Sequence changes in a minibinder designed against Symbiodinium BPM6

The starting design is a 71-residue minibinder that lays a short strand along an edge strand of the BPM6 protein from Symbiodinium and sets its helices against the neighbouring surface. All structures here are computed, and the effect of each mutation is inferred from the modelled interface rather than measured.

Target sequence: MQEAKSKVIMIEDCGAATFKAFLKFLYTDELPAFDDLAAEPPSPALKQDGSRHTSQMEALWAVSHKYQVERLQRWCEAQLCKQLSAEQVCSILRQAHVFEATQLEKACLSYIKDNAAEVLKLQAYADLISKWPEVALKIHLFSTGVSDGEAAAIVQARKVRRLEDGTEKTS

Starting design: QSSRFKSYLSLEEFPEEMRFFFAVIRADGPASPASQRRLRLMRRVLSILIEKNEGEAREELIRQYRLVEAQ

The two are predicted to dock like this:
Amino acid sequence: MQEAKSKVIMIEDCGAATFKAFLKFLYTDELPAFDDLAAEPPSPALKQDGSRHTSQMEALWAVSHKYQVERLQRWCEAQLCKQLSAEQVCSILRQAHVFEATQLEKACLSYIKDNAAEVLKLQAYADLISKWPEVALKIHLFSTGVSDGEAAAIVQARKVRRLEDGTEKTS
Amino acid sequence: QSSRFKSYLSLEEFPEEMRFFFAVIRADGPASPASQRRLRLMRRVLSILIEKNEGEAREELIRQYRLVEAQ
Repeated sequence: MQEAKSKVIMIEDCGAATFKAFLKFLYTDELPAFDDLAAEPPSPALKQDGSRHTSQMEALWAVSHKYQVERLQRWCEAQLCKQLSAEQVCSILRQAHVFEATQLEKACLSYIKDNAAEVLKLQAYADLISKWPEVALKIHLFSTGVSDGEAAAIVQARKVRRLEDGTEKTS
Repeated sequence: QSSRFKSYLSLEEFPEEMRFFFAVIRADGPASPASQRRLRLMRRVLSILIEKNEGEAREELIRQYRLVEAQ
């Protein structure tokens, strides 16, 4: 029927320029010390919730996780820690939870605690709380000073209880 | 969600990327630790791409995968 796609290789959740940067890392073993993220033109990438754009660093992070390129993944996570903003922190926290990026997750939780007046007013925060109850619980536990170990146990126990109640059908 | 957006590399460009990759493998020697690491990563990348593509794209990706295995 439609064969337009048969002359291309499809890449999910990653722009072509970002994927080429990722491949260059595979060939050279050189971290992107170049300004590939600054040199890539701003892209109105598909918005998850219609309110913001995924940054190129987030895109490189996602592709490095998808293909399990740990050195690049750790580098991306370190860069993201340095550049947290109220507009992006909820999305980054959600993804850090999914990727189990513990250090970046903690940085996001700390950022939200320290900037709650700004972050809690955002639509992205409301969406996060409604769609990701385990993350919402992590935010609450971190903000009240519960230890990382105890918080992890509480979150896991609540996740298991929800699944046993038969209310979940995600991912 | 894993498939919110898609982008594309042309089947004309991809063989050039792979030729550069194999030149790097040849320069370091296929048996070197650096080349073996690159070969493992590229097999992983190609495997995931094969799963997500069809038709001519899948055939080209499989061809490249076999070339990586032959190193």

Binder residues Phe5, Ser7, Leu9 and Leu11 form backbone hydrogen bonds with target Asp13, Ile11, Ile9 and Lys7, respectively. The binder's first helix lies against target Tyr27. Its second helix runs from target Asp29, past Leu26, Phe19 and Phe22, to Tyr67, while the third touches target Ile9.

Round 1 introduces R38D in the second helix, and the predicted effect is neutral. Binder Arg38 forms a salt bridge with target Asp29, packs against Tyr27 and hydrogen-bonds to its backbone. Aspartate gives these up and only grazes target Leu26 and Arg71, while binder Ser3 picks up a contact with target Glu12. The contacts do not explain why the loss costs so little. Arg38 is kept.

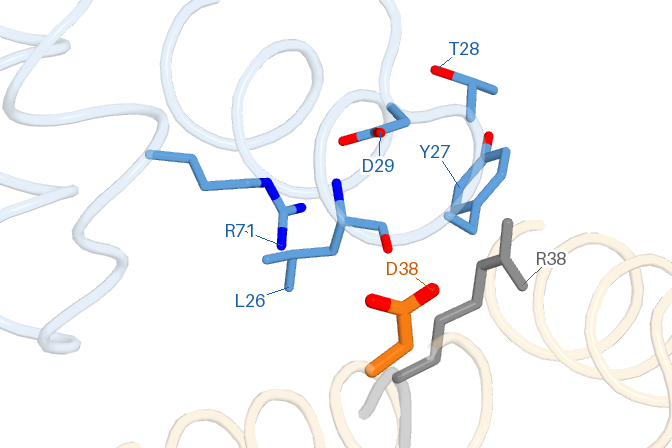
R38D beside target Leu26, Tyr27, Thr28, Asp29 and Arg71, with the old side chain in gray, the new one in orange and target residues in blue. Here and below, any dashes link polar atoms that lie close in one sampled model; some don't hold up in repeat predictions, and the text doesn't count them.

In round 2, I48S has a positive predicted effect. Ile48, farther along the second helix, lies against target Lys66 and Tyr67, whereas serine touches Tyr67 alone. A small polar side chain may fit more comfortably than a branched hydrophobic one beside these partly polar residues. The mutant becomes the working design.

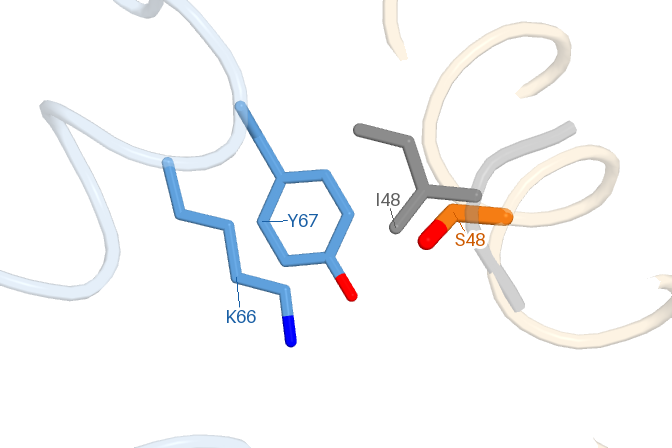
I48S with target Lys66 and Tyr67.

Round 3 tests A57Y in the third helix, with a strongly negative predicted effect. Binder Ala57 sits against target Ile9, but tyrosine loses this contact and lies on target Lys7 and Val8 instead. The ring is probably too large for the space beside the paired strands. Alanine stays.

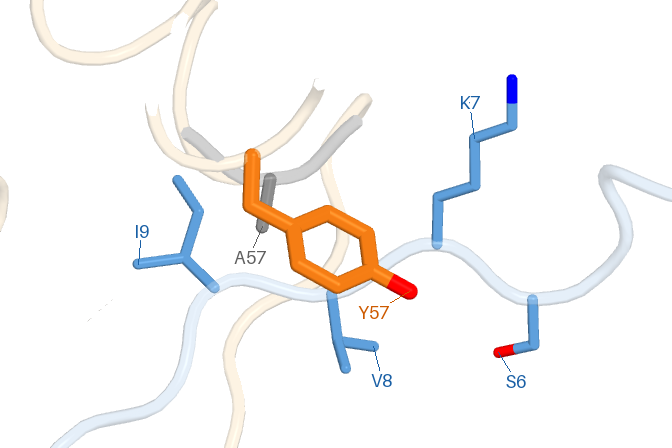
A57Y next to target Ser6, Lys7, Val8 and Ile9.

Round 4 combines F5Y and L9I, and the predicted effect is negligible. In the binder's opening loop, Tyr5 keeps the backbone pairing with target Asp13, exchanges packing on Leu46 for Ala45, and adds hydrogen bonds to the backbone of Cys14 and Gly15. On the binder strand, isoleucine reproduces leucine's contacts with target Ile9, Ile11, Phe19 and Lys20. Neither mutation is adopted.

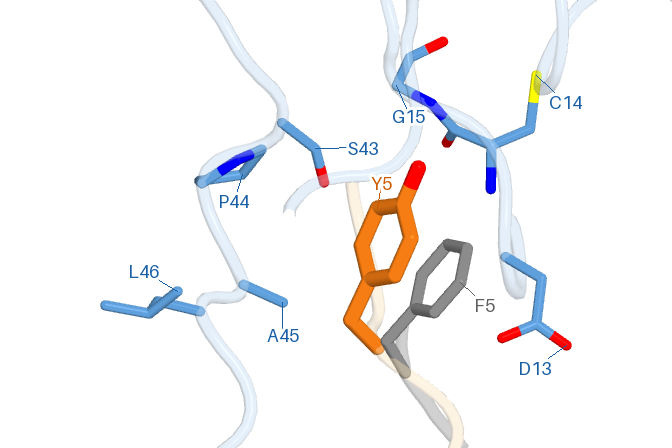
F5Y among target Asp13, Cys14, Gly15, Ala45 and Leu46.

E56T, in round 5, leaves the prediction essentially unchanged. Glu56 in the binder's third helix only brushes target Ser6, and threonine is similarly distant from Lys5 and Ser6. The charge appears to matter little at this fringe position, and glutamate is retained.

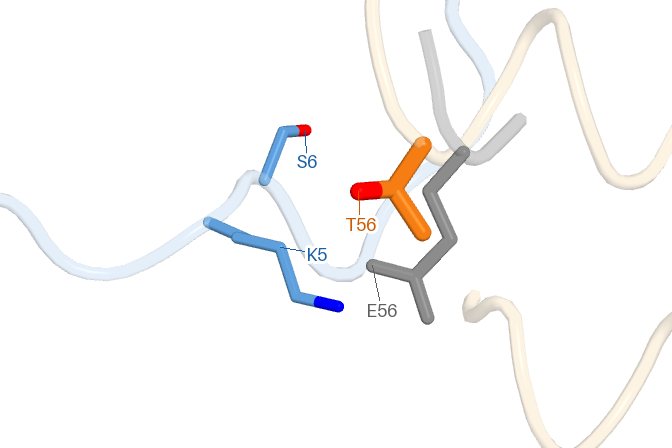
E56T near target Lys5 and Ser6.

For L9M in round 6, the predicted effect is neutral. Methionine preserves the backbone pairing with target Ile9 and the contact with Lys20, but no longer packs against Ile11 or Phe19. Elsewhere, binder Glu13 gains packing on target Lys20 and binder Arg44 loses it on target Tyr67. The pairing, which needs no particular side chain, may be what buffers the change. Leu9 remains.

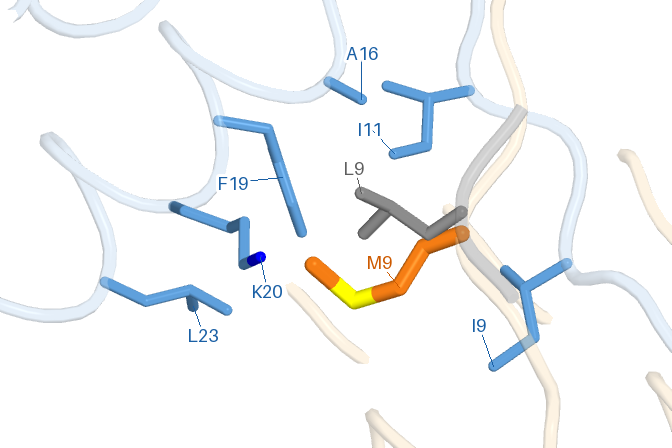
L9M with target Ile9, Ile11, Phe19 and Lys20.

Round 7 places E17F in the first helix, with no appreciable predicted effect. Binder Glu17 packs against target Tyr27 and hydrogen-bonds to it. Phenylalanine trades that bond for nonpolar contact with target Leu23 while still touching Tyr27, and binder Val45 loses its contact with target Phe19. Gains and losses plausibly cancel, and the mutation is set aside.

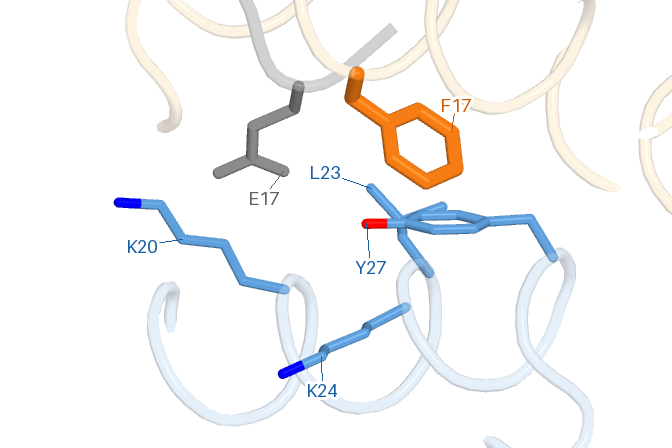
E17F alongside target Lys20, Leu23, Lys24 and Tyr27.

The predicted effect of E56W in round 8 is also neutral. Tryptophan reaches target Lys7, whereas glutamate merely skims Ser6. An aromatic ring can lie favorably along a lysine, but a contact at the rim seems to add little. The working design keeps Glu56.

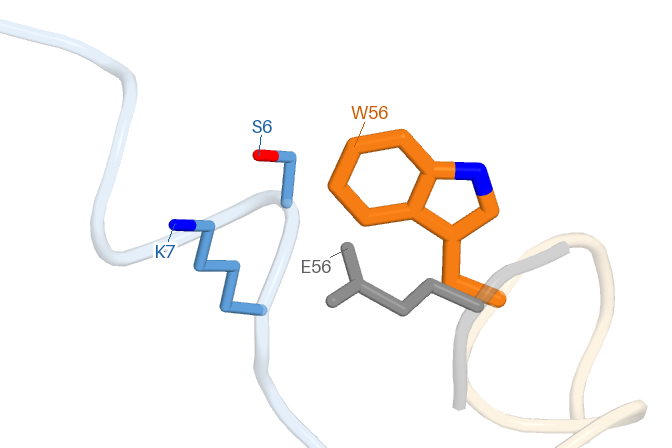
E56W beside target Ser6 and Lys7.

In round 9, L9I alone makes no real difference to the prediction. Isoleucine holds leucine's backbone pairing and packing and adds target Ala16, while binder Glu17 comes into contact with target Leu23. The site evidently accepts several aliphatic shapes, and leucine is left in place.

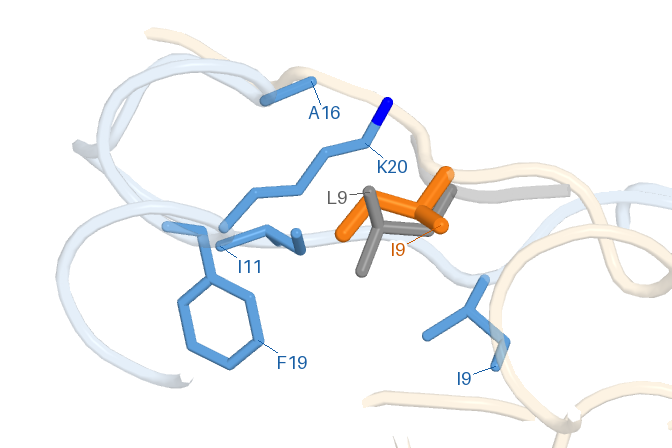
L9I among target Ile9, Ile11, Ala16, Phe19 and Lys20.

Round 10 pairs S3V with L41R, and the predicted effect is positive. In the opening loop, Ser3 hardly reaches target Asp13, while valine packs against target Glu12. In the second helix, Arg41 keeps leucine's contacts with target Leu26 and Val69 and adds a salt bridge to Asp29. Binder Arg38 meanwhile loses a hydrogen bond to the backbone of target Leu26, and binder Arg4 comes near the like charge of target Arg94. Arginine's nonpolar stem and charged tip suit a hydrophobic patch bordered by an acid, but the gain cannot be assigned to either mutation alone. Both enter the working design.

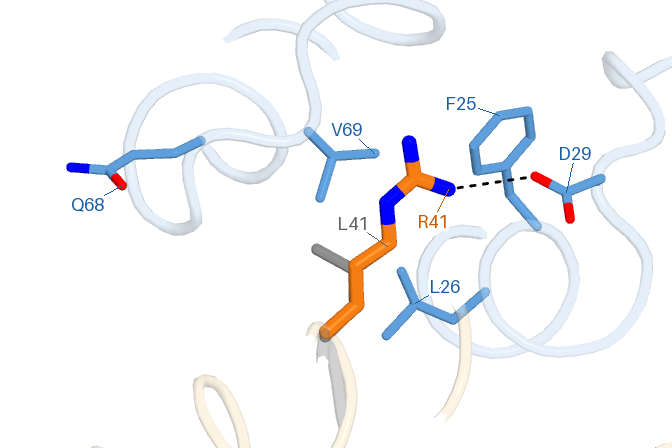
L41R with target Phe25, Leu26, Asp29, Gln68 and Val69.

Round 11 tries F5Y by itself, for a neutral predicted effect. Tyrosine adds hydrogen bonds to the backbone of target Asp13, Cys14 and Gly15 but gives up phenylalanine's packing on Ala45 and Leu46. This looks like an even exchange of nonpolar for polar contact, and Phe5 stays.

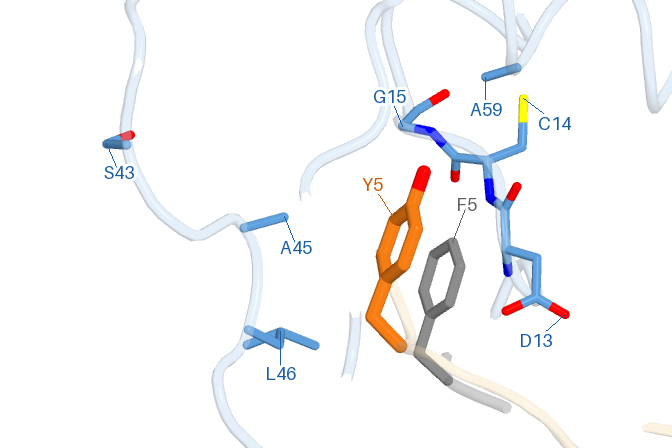
F5Y near target Asp13, Cys14, Gly15, Ala45 and Leu46.

With M42V in round 12, the predicted effect is positive. Met42 in the second helix makes only glancing contact with target Leu23, Leu26 and Tyr27, whereas valine packs against Leu26 and Tyr27. Binder Phe20 also gains contact with target Thr28. The close approach of binder Arg4 to target Arg94 disappears, as does the salt bridge between binder Glu13 and target Lys20. The compact side chain may let the helices seat more snugly, and it is carried forward.

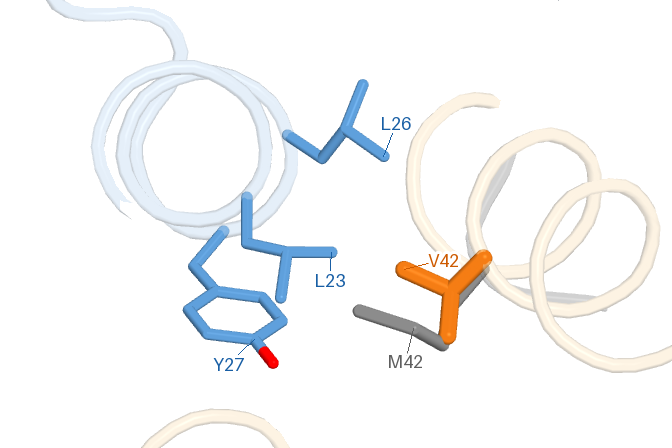
M42V against target Leu23, Leu26 and Tyr27.

Round 13 brings V3F, whose predicted effect is negligible. In the working design, Val3 now only grazes target Asp13, and phenylalanine does the same. Binder Glu56 gains a salt bridge with target Lys7, and binder Asn53 loses packing on target Ile9. The larger ring finds no surface of its own, and valine is kept.

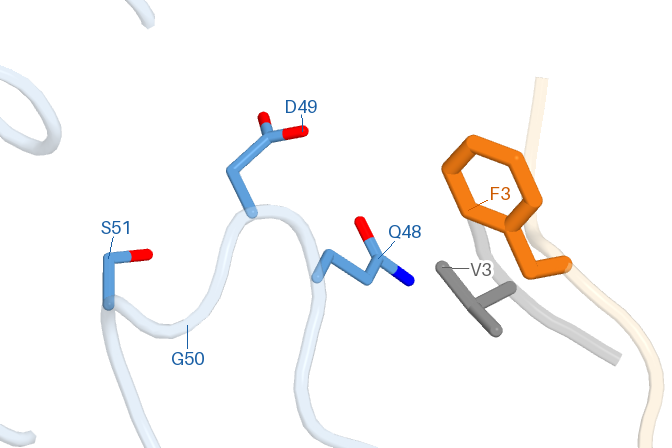
V3F with target Gln48, Asp49, Gly50 and Ser51.

In round 14, Q1W and V45W together have a strongly negative predicted effect. Binder Gln1 has no lasting target contact, while Val45 in the second helix nestles among target Phe19, Phe22 and Tyr67. The double mutant cannot be placed reliably on the target, so its contacts are unknown. Crowding by tryptophan at position 45 is the likelier cause, although the mutations are not tested separately. Both are discarded.

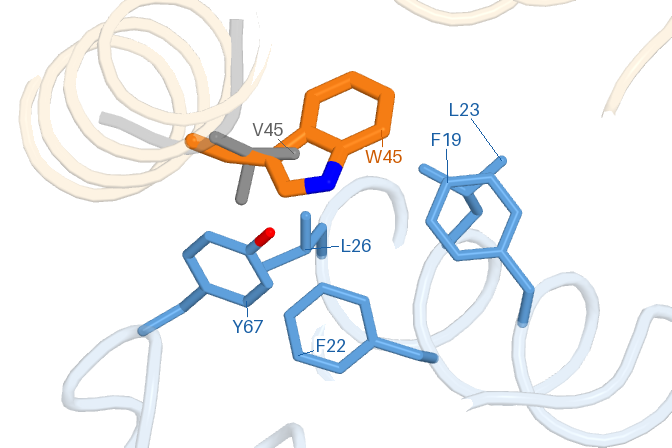
V45W with target Phe19, Phe22, Leu23, Leu26 and Tyr67.

R4A, in round 15, is neutral in its predicted effect. Arg4 in the opening loop scarcely meets target Asp13, and Ala4 hydrogen-bonds to that residue through its backbone. The arginine side chain appears dispensable, but removing it brings no gain and it is retained.

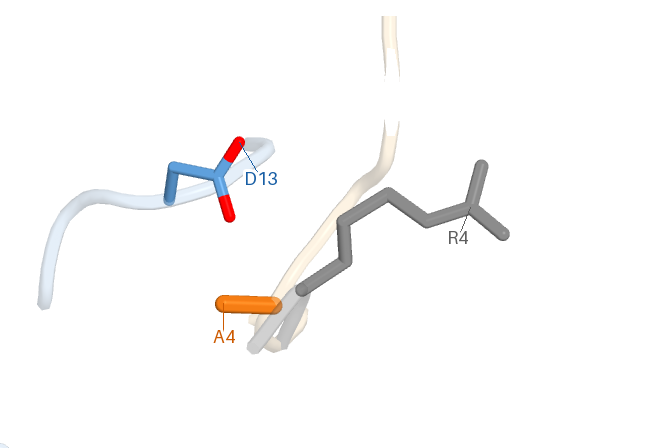
R4A next to target Asp13.

Round 16 tests V3L, and the predicted effect is neutral. Leucine packs against target Glu12, where valine only brushes Asp13. As with phenylalanine, extra bulk near the binder's terminus seems to count for little, and Val3 remains.

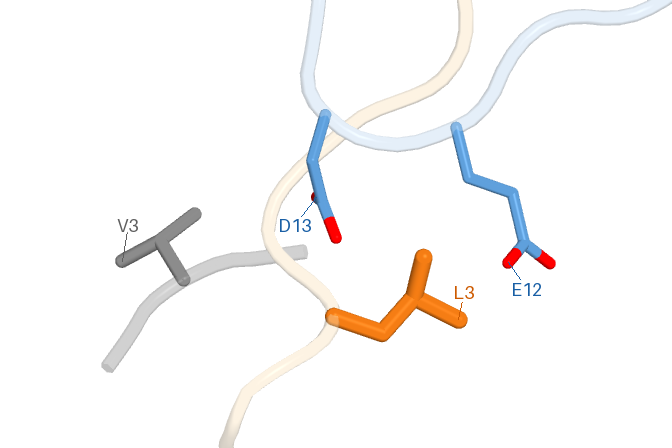
V3L beside target Glu12 and Asp13, with the old binder superimposed on the new pose.

The best design overall is the working design from round 12, which carries S3V, L41R, M42V and I48S. Its predicted interface is confident and far better than that of the starting design, and in this model binder Ser48 also hydrogen-bonds to target Tyr67.

Final design: QSVRFKSYLSLEEFPEEMRFFFAVIRADGPASPASQRRLRRVRRVLSSLIEKNEGEAREELIRQYRLVEAQ

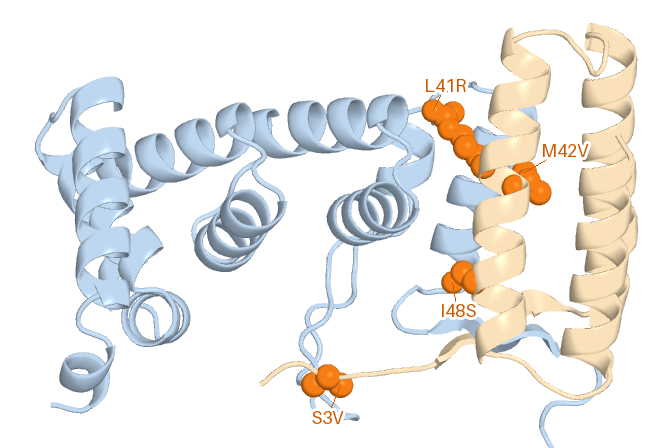
The final complex, with the target in pale blue, the binder in pale orange and side chains that differ from the start as orange spheres.

For this target, the predictions favor a binder that pairs its backbone with the target stretch from Lys7 to Asp13 and covers the adjoining hydrophobic surface with closely fitting side chains. Binder position 9 accepts leucine, isoleucine or methionine, and position 5 accepts phenylalanine or tyrosine. Binder Phe14, Leu49, Ala57 and Leu61 gather around target Ile9, while binder Phe20 and Phe21 cover target Tyr27. Along the second helix, the favored arrangement is a compact valine at 42 against target Leu26 and Tyr27, valine at 45 among the target's aromatic rings, and a small polar residue at 48 beside target Tyr67. Arginine at 41, introduced together with Val3, can both cover target Leu26 and reach Asp29, though the salt bridge from binder Arg38 to the same acid appears dispensable in the starting design. The changes tried singly at binder positions 3, 4, 17 and 56 offer no predicted gain. The main thing to avoid is a large aromatic residue in a tight site, clearly at position 57 and probably at 45.